# An antibody Fv against a DUF1330 domain-containing protein

Target, a DUF1330 domain-containing protein from Actinomycetes: MHYVIFTRTDQTPDAELGHYLANVGATLDPFYGRLLTFGEPERLEGETRYTRTALLEFPTEDDARAWYRSPAYQELVHWRTQALGHSVDINLLTGAAA

Starting Fv: VH: EVQLVESGGGLVQPGRSLRLSCTTSGFDFSKVDISWFRQAPGKGLEWVGFIRTKARGGTAEYAAFVKGRFTISRDDSRSIAYLQMTSLKPEDTAVYYCSRYNGDTQRIDYWGQGTLVTVSS VL: DILMTQTPLSLSVTPGQPASISCKSSQSLELLPNLNLLYWYLQKPGQSPQLLIYEASKRASGVPERFSGSGSGTDFTLKIRRVEAEDVGVYYCMQDVELPYTFGQGTKVEIK

Co-folded model of the target and the binder:
């Protein structure tokens, strides 16, 4: 499995990201993506306070990359960037051996 | 301790103006949005508006019933938010509360004790 | 505007017995799976509102475990497992999914 981790440190309310949050799920379906979790992470160690973390799961690396580059998701990226700027990190990770 | 204290309420005649203050302490005021809510005597809660942090433009939003008559502002150097009310009507009679939206925890968590505004002739 | 409807509007409870309050919204409050922007507040007599539950089911800091929230989409429930005398007051649901933020009419809980 491959995972996409979304983290942010900005303080924008979830409701002000409503367009993005309400529509991102539909962009995952053609690529078999799943939202595993979303929320305020509990800090167990370290100094950075993340306001939100999301974890997405994809069957393959190609599915995750195709999703990220998809026109539907990129429309939401454009919208999100106007709302949050560049205060979000999105990283792709390979899961432990299948 | 987190504290919000409203002040400036009182008895005013219809058509007059009044400025409420929300004085805060015990947290970083620059990191929160401030909402104003009201509650008419014997009635439920109603959102009046909010003001965003300066980092997010310092812009305000208002409920339809108050747009044009009320202005929300903030003074981050003094940790105070204001509700400027003009053209007051008897239906504006209410206890006015301020509250904070804690952007780190994504919730409206603390409210002040309220200040009464009575609009009557 | 999102209409919030609470039932019942009034509730008399024997101390130690459970209480249940319903909140229904005219539109879904769910932004993501398991992210519902629904609050429960308690306003005790003569006091300002205090936060009990956020995100439909999460207890605010310091809120006793006897309070629990559940539901998703348009249907939400607040439960008090064993009502205590200090739980009297008016309970409000609120949404902050979209402006204007809106409240239910309130549910007055009193001791029988």
């Amino acid at each position: 499995m491959h995972y996409v981790i979304f983290t942010r440190t900005d303080q924008t309310p979830d409701a002000e990201l409503g367009h993005y949050l309400a529509n991102v799920g539909a962009t995952l379906d053609p690529f078999y993506g799943r939202l595993l979790t979303f929320g305020e992470p509990e800090r167990l160690e370290g100094e950075t306070r993340y306001t939100r973390t999301a974890l997405l799961e994809f069957p393959t690396e190609d599915d995750a990359r195709a999703w990220y580059r998809s026109p539907a998701y990129q429309e939401l990226v454009h919208w999100r960037t106007q709302a949050l700027g560049h205060s979000v990190d999105i990283n792709l990770l390979t899961g432990a051996a299948a | 301790e987190v504290q919000l204290v409203e002040s400036g309420g009182g008895l005013v005649q219809p058509g007059r103006s009044l400025r409420l203050s929300c004085t805060t302490s015990g947290f970083d005021f620059s990191k929160v949005d401030i909402s104003w809510f009201r509650q008419a005597p014997g009635k439920g809660l109603e959102w009046v508006g909010f003001i965003r942090t300066k980092a997010r433009g310092g812009t305000a939003e208002y409920a339809a019933f108050v747009k044009g008559r009320f202005t929300i502002s903030r003074d981050d150097s003094r940790s105070i938010a204001y509700l400027q009310m003009t053209s007051l009507k008897p239906e504006d009679t209410a206890v006015y509360y301020c509250s904070r939206y804690n952007g780190d925890t994504q919730r409206i968590d603390y409210w002040g004790q309220g200040t009464l505004v009575t609009v009557s002739s | 505007d999102i209409l919030m409807t609470q039932t019942p509007l009034s509730l008399s409870v024997t101390p130690g017995q459970p209480a249940s309050i319903s909140c229904k919204s005219s539109q879904s409050l769910e932004l993501l799976p398991n992210l519902n922007l629904l609050y429960w507040y308690l306003q005790k007599p003569g006091q300002s509102p205090q936060l009990l539950i956020y995100e439909a089911s999460k207890r605010a800091s310091g809120v006793p475990e006897r309070f629990s929230g559940s539901g998703s989409g348009t249907d939400f429930t607040l439960k008090i497992r064993r009502v205590e005398a200090e739980d009297v007051g008016v309970y409000y649901c609120m949404q902050d999914v979209e402006l204007p933020y809106t409240f239910g009419q309130g549910t007055k809980v009193e001791i029988k």

The site spans a target loop (D10 to P13), the helix after it (D14 to A22), and nearby residues including L35, F38, E40, R49 and R52. At the start, VH meets the loop and the charged E16, E40 and R49, while VL leucines cover the helix and F38. All structures and binding effects here come from prediction, with no laboratory measurement.

Numbering is sequential along each chain. Binder residues carry VH or VL, and unmarked residues are the target's. Each step alters the baseline, meaning the best design so far.

## Around the target helix

Problem 1. What does VH R52K + VL L31E do to the starting design?

Solution. The calculation strongly disfavors it, so the baseline stays. Originally VH R52 forms a salt bridge with E16, and VL L31 lies against D14, G18 and L21. The variant cannot be placed reliably. Lysine's shorter reach or a new acid near D14 could be responsible.

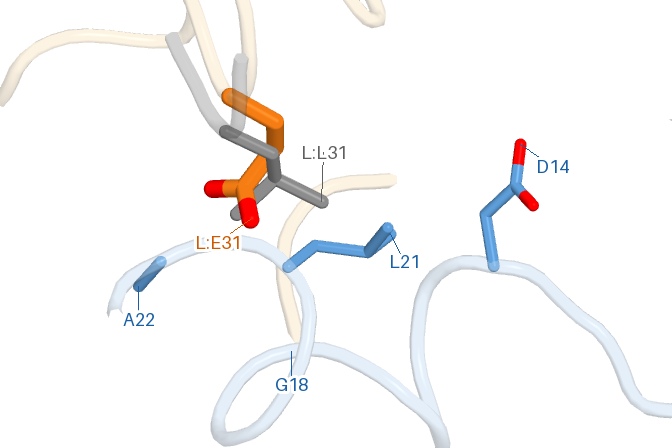
VL L31E beside target D14, G18, L21 and A22, with the old side chain gray, the new one orange and the target blue. In every panel, a dashed line is a polar contact in that particular model; only those that persist from model to model count as bonds in the text.

Problem 2. How does VL L31R + VL L35F compare?

Solution. The modelled interface is essentially unchanged in quality, and neither swap is kept. VL R31 leaves D14 and G18 but touches L21 and A22, while VL F35 meets F38 as the leucine did. This patch seems to tolerate larger side chains without rewarding them.

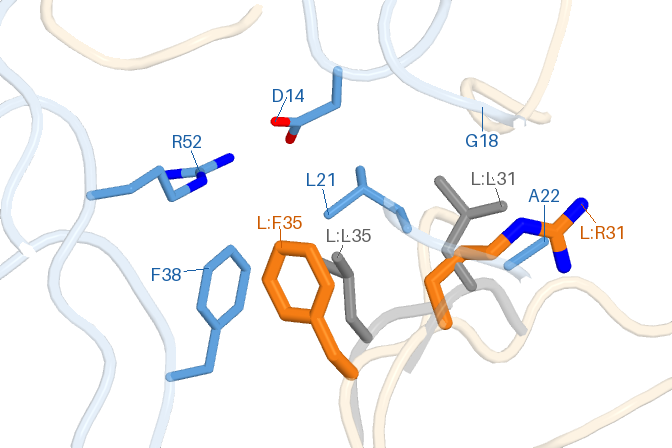
VL L31R + VL L35F among target D14, G18, L21, A22 and F38.

Problem 3. What follows from VH D33I?

Solution. The calculation has no real preference, and the baseline stands. Isoleucine rests against P13, which aspartate only grazes. Meanwhile VH R56 trades T12 and E16 for D10 and the L84 backbone, so gains and losses may cancel.

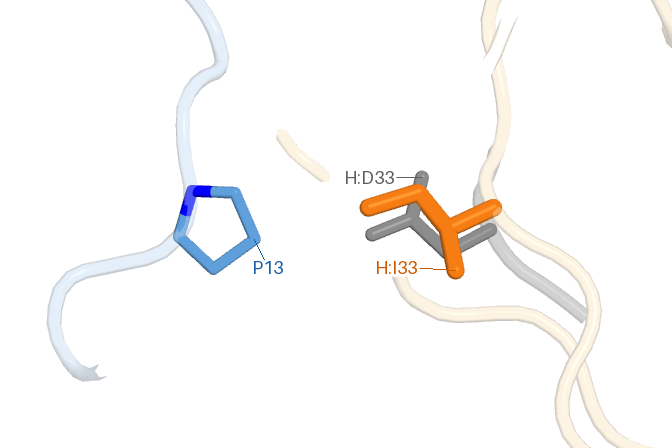
VH D33I next to target P13.

## Along the target loop

Problem 4. What is the effect of VH K31H + VH Q106K?

Solution. The modelled interface improves, and the pair becomes the baseline. VH H31 touches Q11 as the lysine did. VH Q106 hydrogen-bonds to the T12 and D14 backbone, whereas VH K106 bonds to the D10 and T12 backbone and adds a salt bridge with D10. That charge pairing plausibly outweighs the nearby positive R8, although neither swap is tested alone.

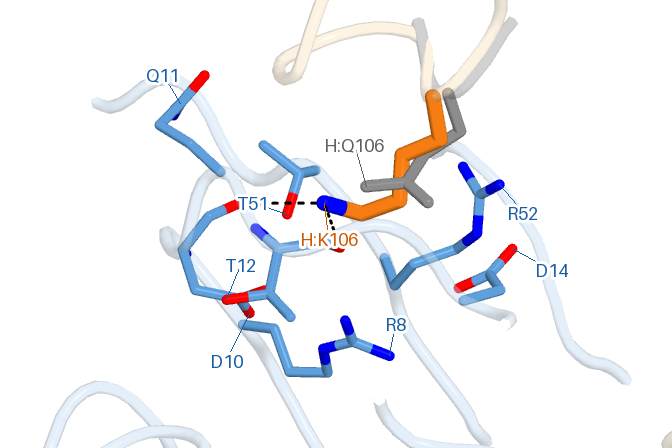
VH Q106K among target R8, D10, T12, D14 and R52.

Problem 5. How does the new baseline respond to VH R52N + VH Y101Q?

Solution. It is heavily disfavored by the calculation, which finds no dependable binding position, and both swaps are dropped. Asparagine cannot replace the VH R52 salt bridge to E16, and glutamine lacks the ring that VH Y101 sets against P13. Either loss could matter.

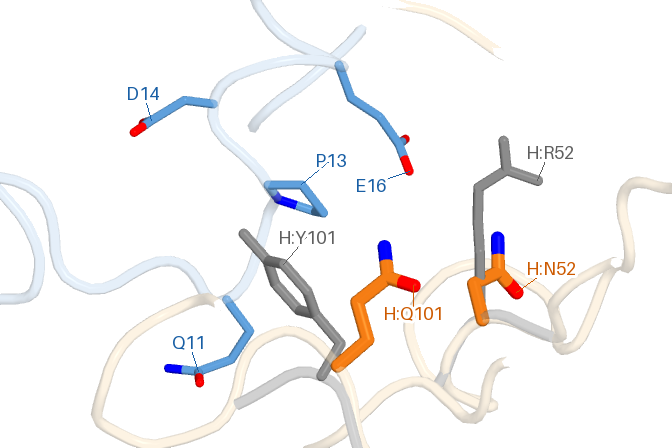
VH R52N + VH Y101Q laid onto the earlier design's pose, near target Q11, P13, D14 and E16.

Problem 6. What about VH R56E + VH Y101F?

Solution. The modelled interface deteriorates, so the pair is set aside. VH F101 preserves the P13 contact. VH E56 hydrogen-bonds to T12 but gives up arginine's salt bridge with E16, making charge reversal near an acid the likelier cause.

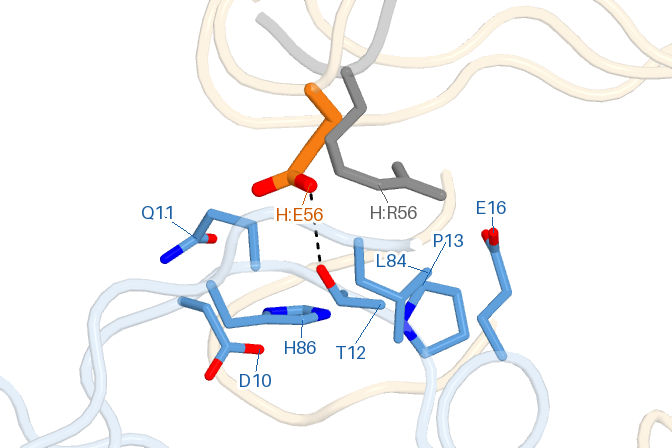
VH R56E near target D10, T12, P13 and E16.

Problem 7. Where does VH K106S + VL K58R lead?

Solution. The calculation disfavors it, and the baseline holds. Serine hydrogen-bonds to R52 and the D14 backbone, but lysine's links to D10 and T12 disappear, as does a salt bridge from VL E55 to R52. VL position 58 has no lasting target contact either way, which points toward the serine.

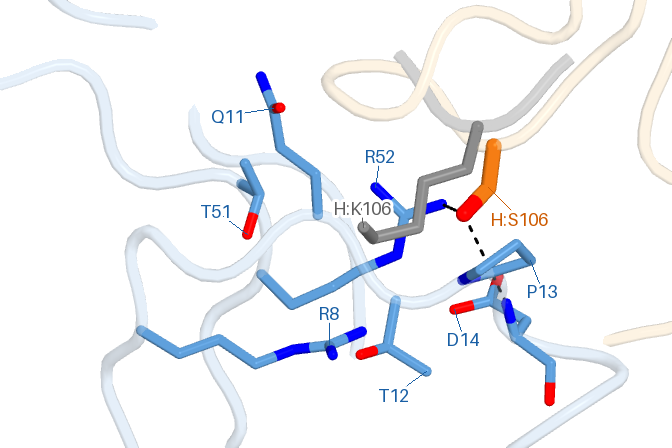
VH K106S among target R8, T12, P13, D14 and R52.

Problem 8. What does VH Y101F do alone?

Solution. This swap is favored by the calculation and joins the baseline. The ring still lies against P13, and VH R56 now touches that proline too, though VH D104 loses a backbone hydrogen bond to Q11. A ring without a hydroxyl may better suit the nonpolar proline. The result also implicates VH R56E in step 6.

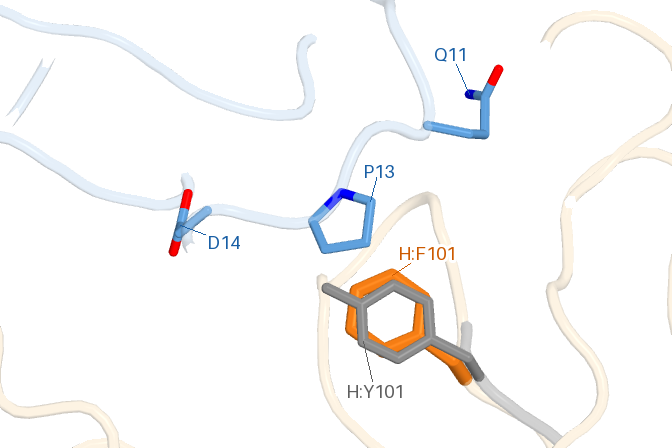
VH Y101F beside target Q11, P13 and D14.

Problem 9. How does VH K106F + VL D96S fare?

Solution. The modelled interface deteriorates sharply, and neither swap stays. Phenylalanine touches Q11 through D14, T51 and R52, but cannot make lysine's salt bridge or hydrogen bonds. Broad contact seems a poor substitute in this polar pocket. VL position 96 only skims A15 before and after, yet may share the blame.

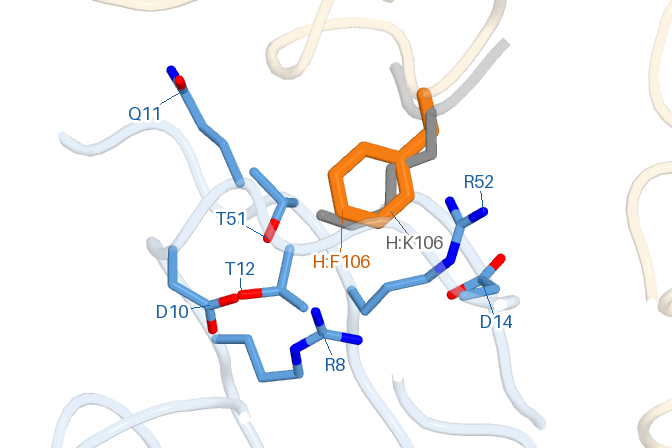
VH K106F surrounded by target D10, Q11, T12, D14, T51 and R52.

Problem 10. What results from VH G103S + VH D104E?

Solution. The pair is disfavored by the calculation and discarded. VH S103 presses against Q11, which glycine hardly reaches. VH E104 gains a salt bridge with R49 but loses aspartate's hydrogen bond to Q11, and VH H31 also leaves Q11. Disturbing the fit around Q11 may cost more than the new bridge earns.

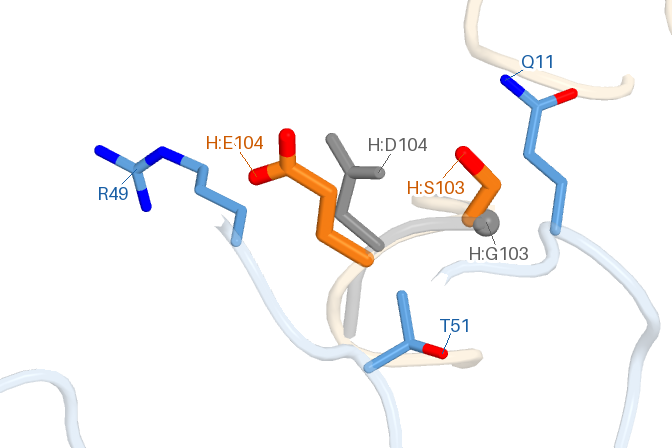
VH G103S + VH D104E near target Q11, R49 and T51.

## The helix flank and the surrounding binder loops

Problem 11. What happens with VL D96T?

Solution. The calculation strongly disfavors it and yields no trustworthy placement, so aspartate stays. Its faint contact with A15 does not explain this. VL D96 may support the binder's own loops, which would also fit step 9.

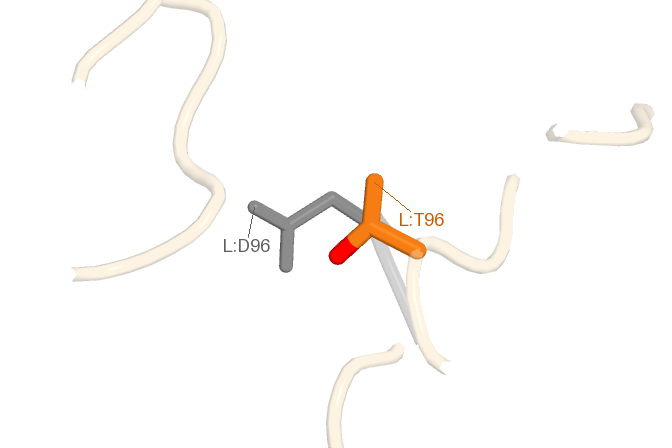
VL D96T, with no target residue close enough to draw.

Problem 12. How does VH R56K + VL L37M compare with the baseline?

Solution. The modelled interface deteriorates greatly, and the baseline remains. VH K56 hydrogen-bonds to the Q11 backbone, abandoning arginine's contacts with T12, P13 and E16. VL M37 keeps D14 but loses A15. Preserving charge or nonpolar character apparently does not preserve fit, though the two effects cannot be separated.

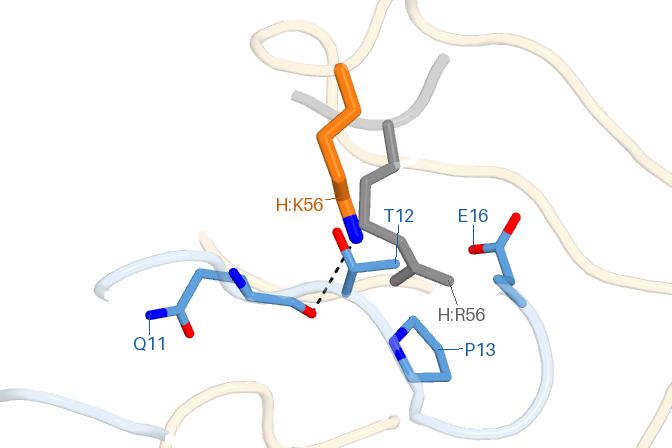
VH R56K near target Q11, T12, P13 and E16.

Problem 13. What comes of VH I108W + VL E30Q?

Solution. The modelled interface improves, and both swaps enter the baseline. Neither position steadily touches the target before or after, so the contacts offer no explanation. Better loop support or less negative charge facing an acidic site are possibilities only.

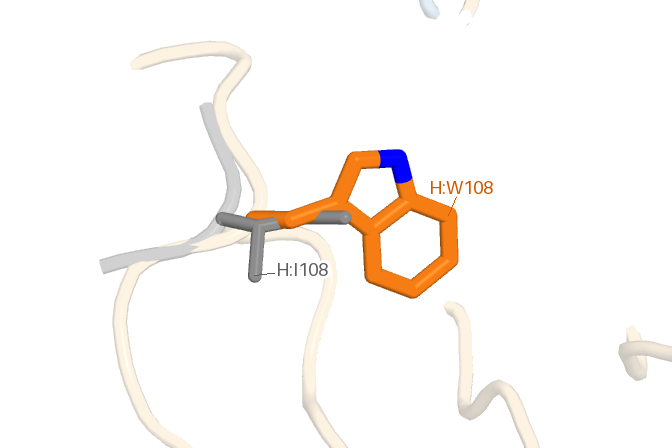
VH I108W, with no target residue close enough to draw.

Problem 14. What is the effect of VH H31K + VH K106S?

Solution. The calculation disfavors this by a wide margin, and the baseline is retained. VH position 31 touches Q11 either way. VH S106 merely brushes P13, D14 and R52, losing lysine's hold on D10 and T12. With steps 7 and 9, this suggests the pocket suits a long, positive hydrogen-bond donor.

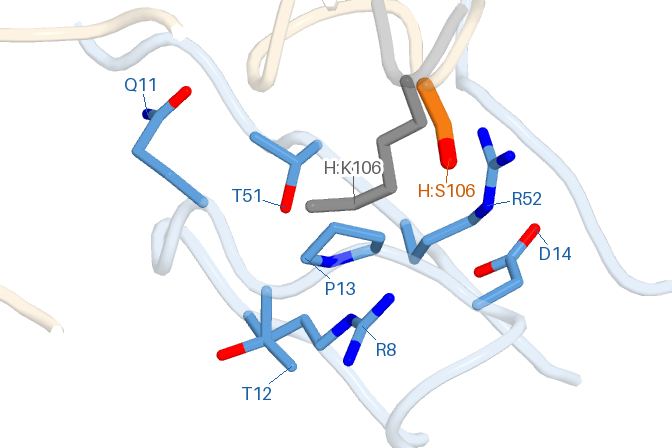
VH K106S near target R8, T12, P13, D14 and R52.

Problem 15. What does VL L37W do?

Solution. The modelled interface deteriorates severely, so leucine stays. Tryptophan hydrogen-bonds to D14 and reaches L21, but loses leucine's contact with A15. VL L35 also leaves D14, and the bridge from VL E55 to R52 breaks. The large ring probably displaces its neighbors.

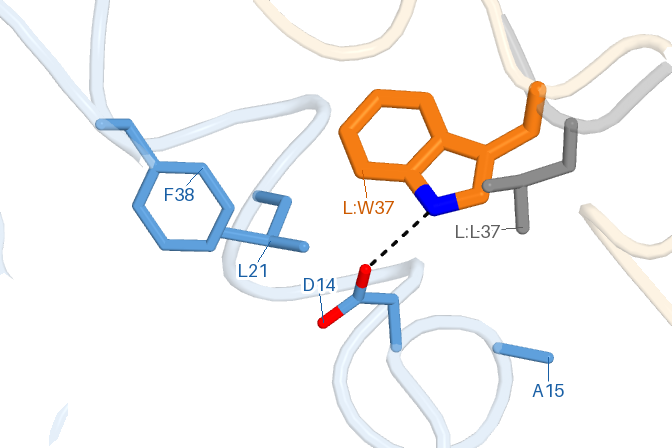
VL L37W among target D14, A15, L21 and F38.

Problem 16. How does VH D33F + VL L37V turn out?

Solution. It is strongly disfavored by the calculation and not adopted. VH F33 reaches P13 and E16, while VH R56 loses both, suggesting crowding. The shorter VL V37 no longer holds D14 or A15. Alongside methionine and tryptophan, this hints that leucine's particular shape matters there.

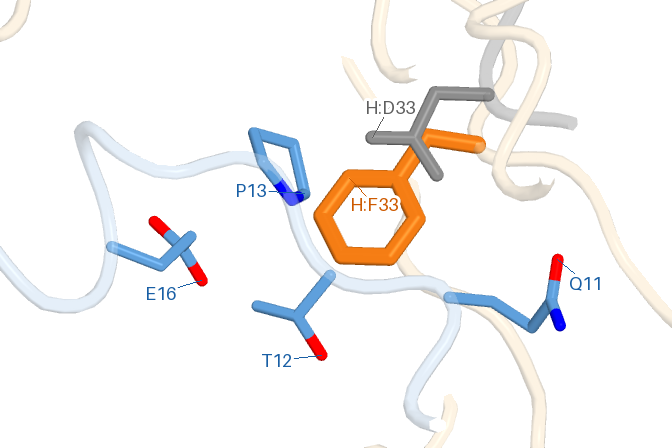
VH D33F beside target Q11, T12, P13 and E16.

Problem 17. What follows from VH D33A?

Solution. The modelled interface deteriorates, and aspartate is kept. Alanine loses the faint P13 contact, VH R56 slips off T12 and P13, and VH K106 leaves T51. Since isoleucine is tolerated, a medium-sized side chain may matter more here than charge.

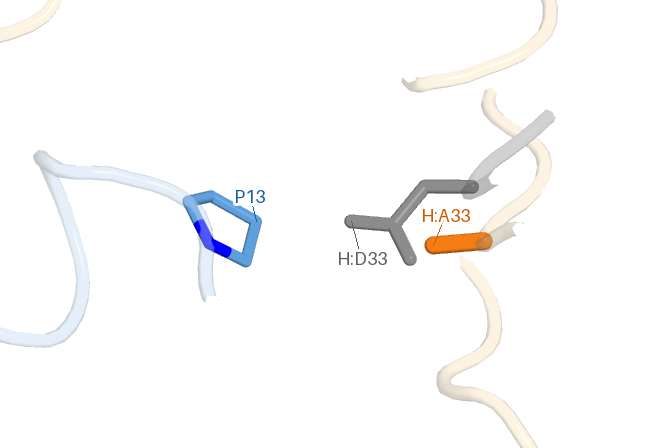
VH D33A next to target P13.

## What the target wants

The best design is the baseline from step 13, carrying VH K31H + VH Y101F + VH Q106K + VH I108W + VL E30Q. The calculation strongly favors it over the start and models its interface confidently.

Final Fv: VH: EVQLVESGGGLVQPGRSLRLSCTTSGFDFSHVDISWFRQAPGKGLEWVGFIRTKARGGTAEYAAFVKGRFTISRDDSRSIAYLQMTSLKPEDTAVYYCSRFNGDTKRWDYWGQGTLVTVSS VL: DILMTQTPLSLSVTPGQPASISCKSSQSLQLLPNLNLLYWYLQKPGQSPQLLIYEASKRASGVPERFSGSGSGTDFTLKIRRVEAEDVGVYYCMQDVELPYTFGQGTKVEIK

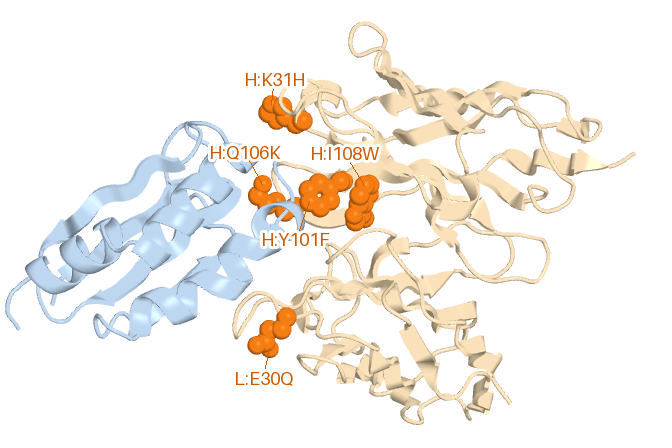
The final complex, with the target pale blue, the binder pale orange and side chains that differ from the start as orange spheres.

The predictions favor positive side chains facing the target's acids: VH K106 for D10 and the loop backbone, and arginines at VH 52 and 56 for E16. They favor phenylalanine at VH 101 against P13, and leucine at VL 37 against D14 and A15. Around Q11, the best model uses VH H31, the small VH G103 and the hydrogen-bonding VH D104.

VL leucines 31, 32 and 35 cover the patch around L21 and F38, with some latitude at VL 31 and 35. VH R107 pairs with E40 and VL E55 with R52, though neither is varied. At the margins, the predictions favor keeping VL D96, a medium-sized residue at VH 33, and VH W108 together with VL Q30.

They argue against bulk at VL 37, alanine at VH 33, and replacing the residues that bridge to D10 and E16, although those replacements are seen only in pairs. Added contacts tend not to pay in these models when they displace existing polar links.